Side-chain edits to an antibody Fv directed at a DUF86 domain-containing protein

The target was a DUF86 domain-containing protein from Rhizobiaceae: MKREHRIRSLLERIRSASLDAHELLGASDLSEFRTNLLVQRGVGMSLLMASESVVQLEAFSPDFVAEHPEIDWVTIRGMRNRMVHGYFDINLDYLYQTAKHEALDLVRIVDSLIHIYPEGE

The starting Fv, numbered sequentially along each chain, was: VH: QVQLVQSGAEVKKPGSSVKVSCKASGGTFVKLVISWVRQAPGQGLEWMGSIIITTGKANYAQKFQGRVTITADESTSTAYMELSSLRSEDTAVYYCARQLVRPLDHWGQGTLVTVSS VL: DIQMTQSPSSVSASVGDRVTITCRASQGISSYLNWYQQKPGKAPKLLIYAASKLDSGVPSRFSGSGSGTDFTLTISSLQPEDFATYYCQQGVSGFTFGQGTKVEIK

Nothing was tested at the bench, and all structures and effects on binding are a model's predictions.

The first variant, light-chain G91L in CDR-L3, brought a predicted decrease in binding. Neither it nor the starting design could be placed reliably on the target, so no contact explained the loss. The starting design remained the template, the best design so far and the basis for the next edit.

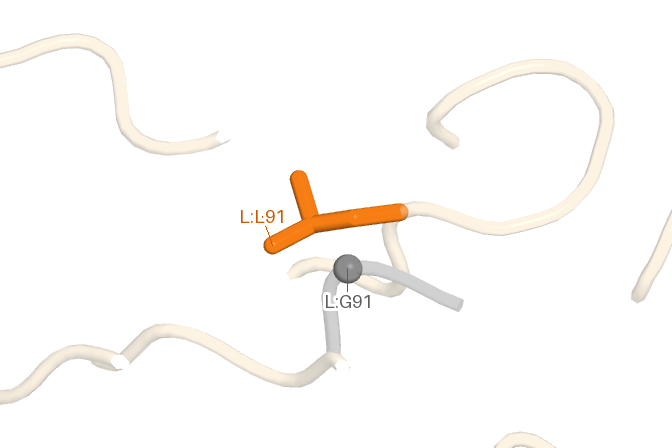
Light-chain G91L, with no target residue near enough to draw; close-ups show the old side chain in gray, the new in orange and target residues in blue. Only one of the repeated predictions is pictured each time, with dashes for its possible hydrogen bonds; the discussion ignores those that don't recur across predictions.

By the model's reckoning, light-chain S56G in CDR-L2 bound about as well as the template. The pose stayed uncertain without the serine side chain, and the edit was not kept.

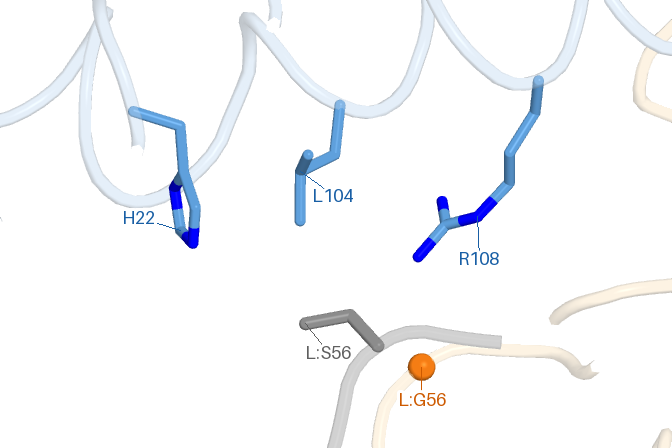
Light-chain S56G with target H22, L104 and R108.

With heavy-chain L100I in CDR-H3 and light-chain Y32H in CDR-L1, the predicted interface was about equal to the template's. There was still no dependable pose in which to interpret either edit, and both were set aside.

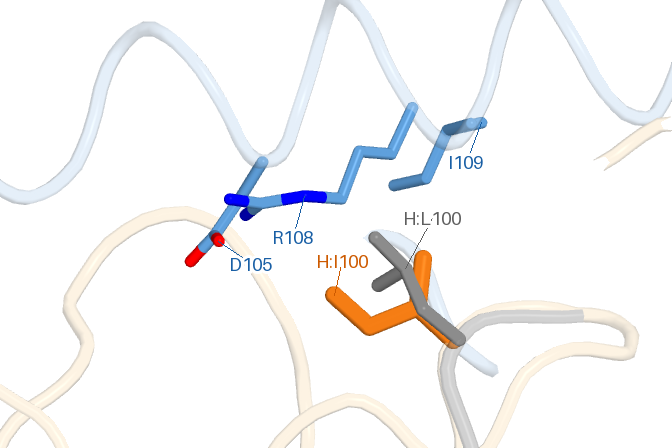
Heavy-chain L100I with target D105, R108 and I109.

Heavy-chain I52R in CDR-H2 registered as a likely gain in affinity. The complex now had a credible pose, with the arginine lying against target P69. A positive charge may suit this loop, which also holds the acidic target residues E70 and D72, although the arginine formed no salt bridge. This variant became the template.

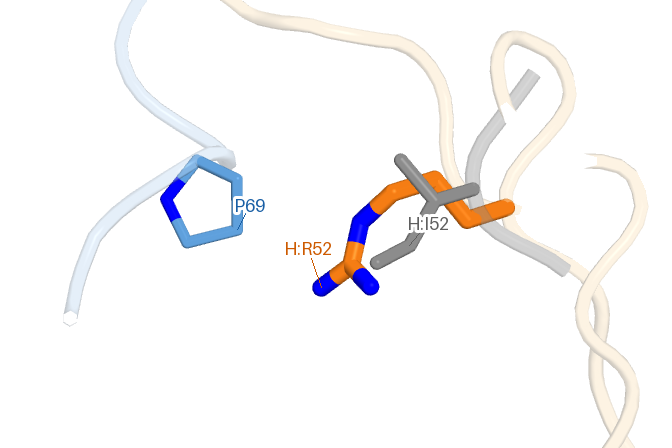
Heavy-chain I52R with target P69.

For heavy-chain V30A in CDR-H1, predicted binding worsened sharply. The valine had packed against target I109, and with alanine the pose became unreliable. The shorter side chain probably could not maintain that hydrophobic contact, and valine was retained.

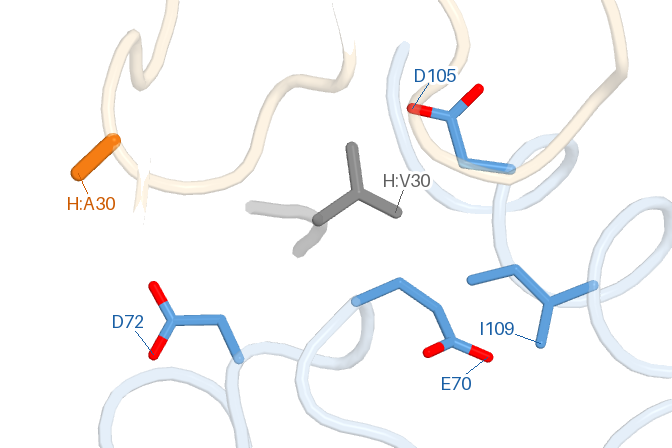
Heavy-chain V30A, laid onto the template's pose, with target E70, D72, D105 and I109.

Combining heavy-chain D105E in CDR-H3 with light-chain Y32F produced a large computed decrease in binding. The aspartate had formed a salt bridge with target R108 while lying near the like-charged target D105, and the tyrosine had grazed target S112, H115 and I116. The variant had no reliable pose and was dropped. A longer acid may have upset the charge pairing, but the lost hydroxyl could also have mattered.

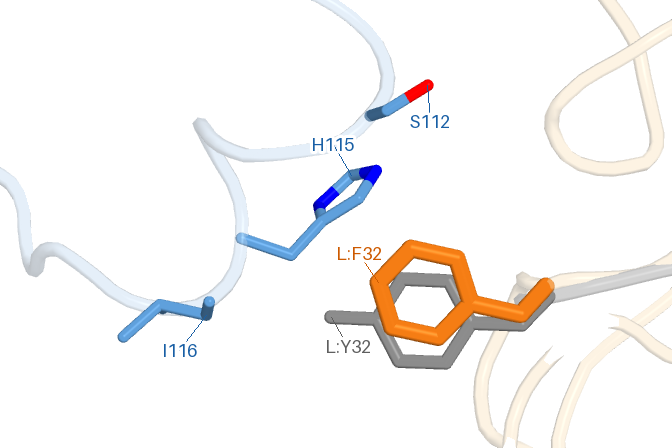
Light-chain Y32F, laid onto the template's pose, with target S112, H115 and I116.

The model judged light-chain F95I in CDR-L3 about as good a binder as the template. Neither residue touched the target consistently, which presumably explained the indifference, and the template stood.

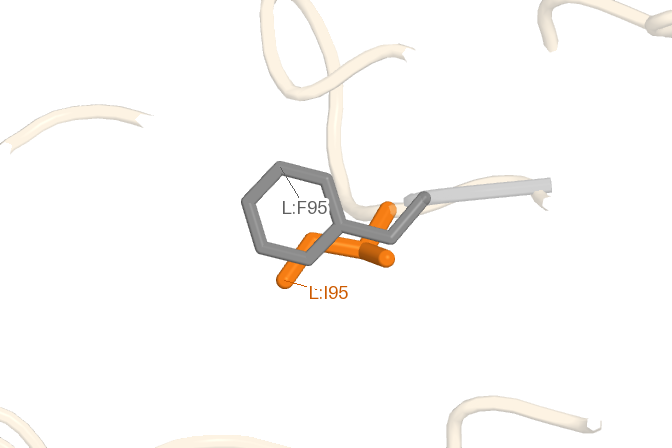
Light-chain F95I, with no target residue near enough to draw.

The interface with heavy-chain F29T in CDR-H1 was predicted to be far worse than the template's. The phenylalanine had nestled among target I76, M79, T98, E102 and L106, with a backbone hydrogen bond to the backbone of target D72. Threonine, smaller and more polar, probably could not fill this largely hydrophobic site. The pose became uncertain and the edit was rejected.

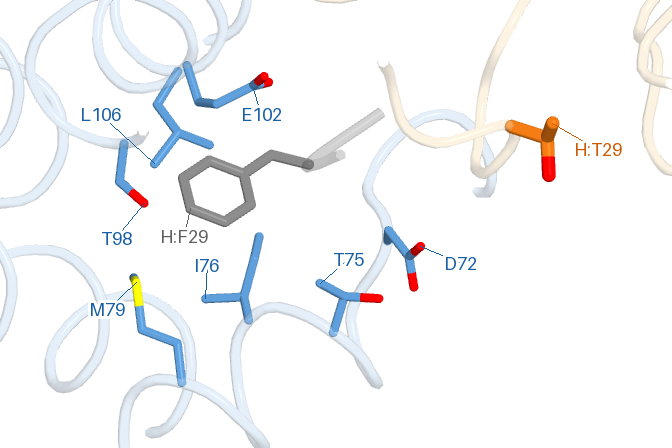
Heavy-chain F29T, laid onto the template's pose, with target D72, I76, M79 and L106 among the residues drawn.

Heavy-chain R98Y in CDR-H3 signalled a large loss of predicted affinity. The arginine had made a salt bridge with target D105, despite the nearby positive charge of target R108. Uncharged tyrosine could not replace that bridge, a plausible reason why no dependable pose remained, and arginine was kept.

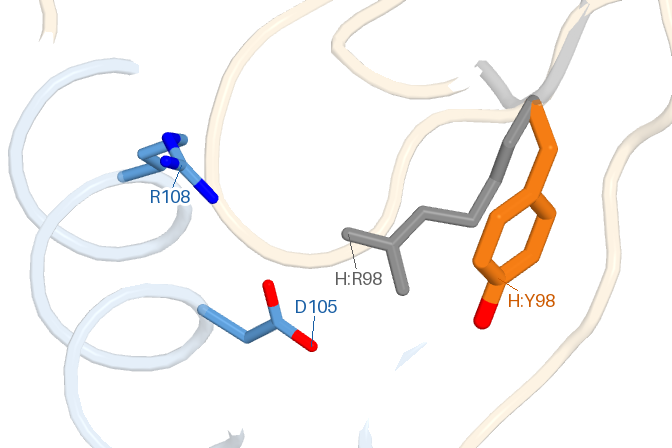
Heavy-chain R98Y, laid onto the template's pose, with target D105 and R108.

In the case of heavy-chain F29G, modelled binding fell steeply. The pose was again unreliable, and the edit was discarded. Glycine and threonine can both form backbone hydrogen bonds, so the two results suggested that the ring's packing against target I76, M79 and L106 was what held this position in place.

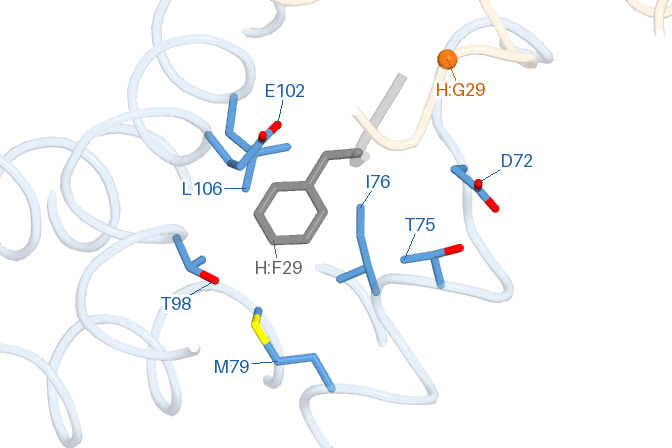
Heavy-chain F29G, laid onto the template's pose, with target D72, I76, M79 and L106 among the residues drawn.

Heavy-chain V30L together with heavy-chain R52S gave a predicted decrease in binding. The template's contacts at these positions, with target I109 and P69 respectively, gave way to an uncertain pose. Leucine may have fitted poorly, or serine may have lacked the reach and charge of arginine. The effects could not be separated, and neither edit was kept.

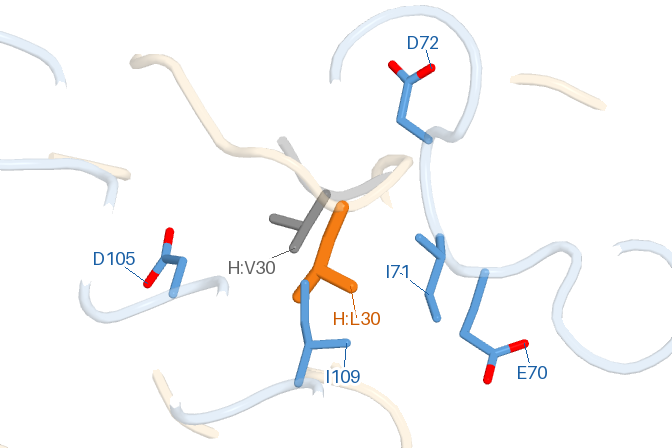
Heavy-chain V30L with target E70, I71, D72, D105 and I109.

According to the model, heavy-chain L100P was a far weaker binder than the template. The leucine had rested on target D105, R108 and I109 along one helix, whereas the proline variant could not be placed with confidence. Proline probably both reduced that packing and constrained the CDR-H3 backbone, and leucine stayed.

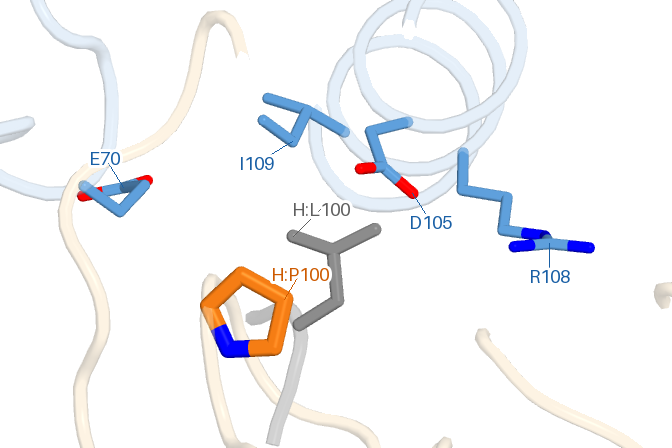
Heavy-chain L100P with target E70, D105, R108 and I109.

With heavy-chain P103F in CDR-H3, the computed interface was better than the template's. The proline had only brushed target S112, while the phenylalanine packed against target R108. An aromatic ring can lie favorably along an arginine side chain, and removing proline may also have relaxed the loop. This variant became the template.

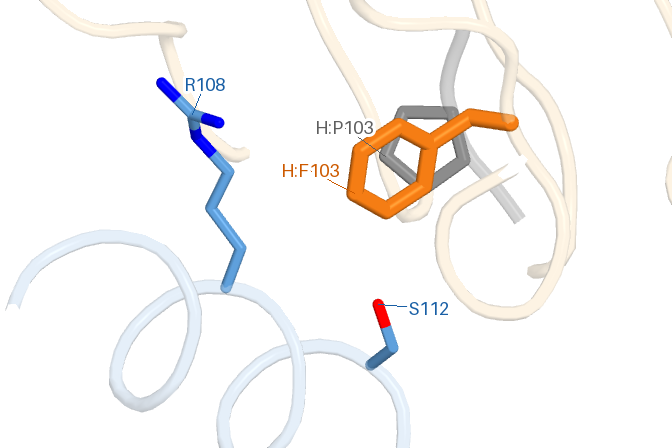
Heavy-chain P103F with target R108 and S112.

The reversion heavy-chain R52I came out as a likely loss of affinity. Isoleucine packed on target P69 as arginine had, but heavy-chain V101 lost its contact with target S112. Touching P69 was apparently not the whole of arginine's contribution, and the reversion was not adopted.

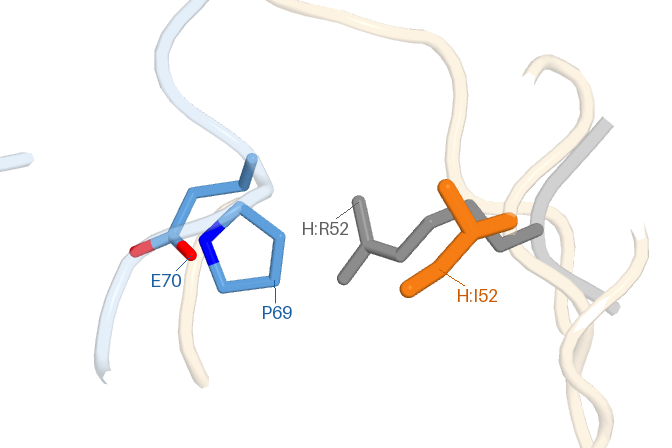
Heavy-chain R52I with target P69 and E70.

For heavy-chain R52H, predicted binding also worsened. Histidine made only glancing contact with target P69, although heavy-chain D105 gained packing against target R108. Arginine was retained. Every alternative tried here was shorter and largely or wholly uncharged, consistent with a preference for a long, positive side chain beside the acidic loop.

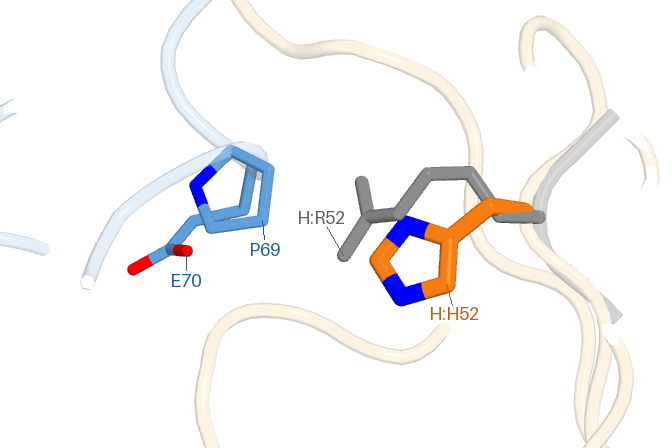
Heavy-chain R52H with target P69 and E70.

Heavy-chain V101Y in CDR-H3, combined with light-chain S56F, brought a large predicted increase in binding. The valine had packed on target I109 and S112, whereas the tyrosine kept S112 and reached target H68 and L113. The serine had skimmed target L104 and R108, whereas the phenylalanine packed against both and added target L19 and V107. Elsewhere, heavy-chain D105 gained packing on target R108, and light-chain S30 formed a hydrogen bond to target H115. Both rings plausibly covered hydrophobic surface that the smaller residues had left exposed, but neither was tested alone. The pair was carried into the template.

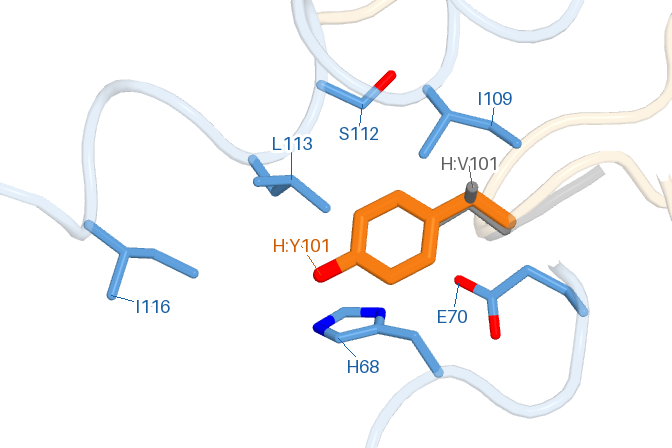
Heavy-chain V101Y with target H68, E70, I109, S112, L113 and I116.

In the model's estimate, light-chain S31D in CDR-L1 bound about as well as the template. Aspartate packed against target H115, which serine had only grazed, but heavy-chain Q1 lost its hydrogen bond to target H101. The two changes may have offset each other, and the edit was not kept.

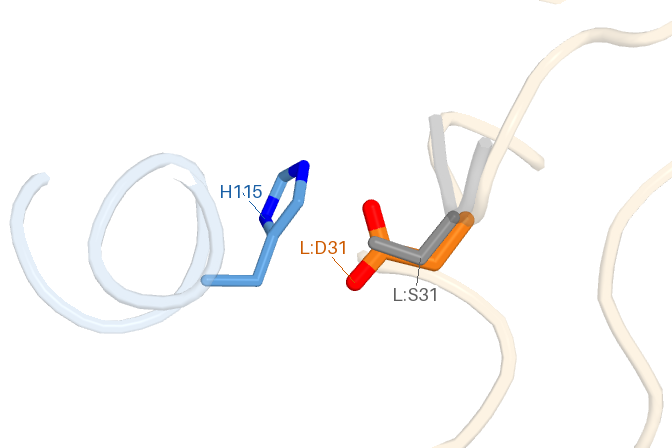
Light-chain S31D with target H115.

The best design therefore carried heavy-chain I52R, P103F and V101Y and light-chain S56F. It had a confidently modelled interface and was predicted to bind far better than the starting Fv.

Its sequence was: VH: QVQLVQSGAEVKKPGSSVKVSCKASGGTFVKLVISWVRQAPGQGLEWMGSIRITTGKANYAQKFQGRVTITADESTSTAYMELSSLRSEDTAVYYCARQLYRFLDHWGQGTLVTVSS VL: DIQMTQSPSSVSASVGDRVTITCRASQGISSYLNWYQQKPGKAPKLLIYAASKLDFGVPSRFSGSGSGTDFTLTISSLQPEDFATYYCQQGVSGFTFGQGTKVEIK

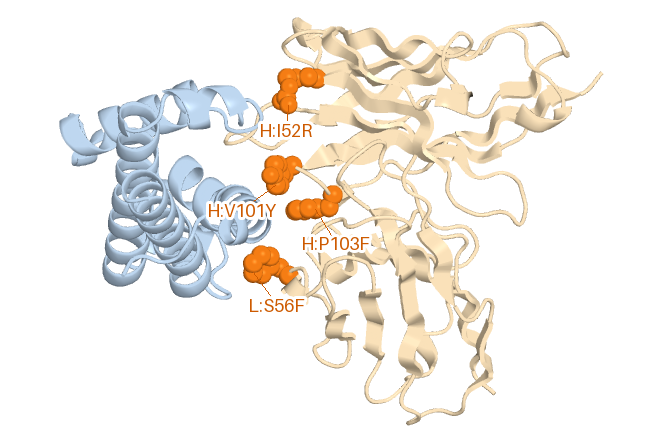
The final complex, with the target in pale blue, the binder in pale orange and side chains that differ from the start as orange spheres.

Against this target, the predictions favored large nonpolar side chains arranged around a pair of salt bridges. Heavy-chain F29 supplied an aromatic ring for the site lined by target I76, M79 and L106, and heavy-chain L100 lay along the helix bearing target D105, R108 and I109. Heavy-chain R98 paired with target D105, while target R108 was met by the acids heavy-chain D105 and light-chain D55 and by the ring of heavy-chain F103. Aromatic residues at heavy-chain 101, facing target H68 and L113, and light-chain 56, facing target L19, L104 and V107, were favored as a pair. At the target's acidic loop, arginine was preferred at heavy-chain 52, and heavy-chain K31 formed a salt bridge with target D72.

The predictions argued against shrinking heavy-chain F29 or V30, although the valine's contact with target I109 was not evident in the final design. They also disfavored tyrosine in place of heavy-chain R98, proline at heavy-chain 100, shorter replacements for heavy-chain R52, and heavy-chain D105E combined with light-chain Y32F. The edits tried at light-chain 31, 91 and 95 offered no predicted benefit.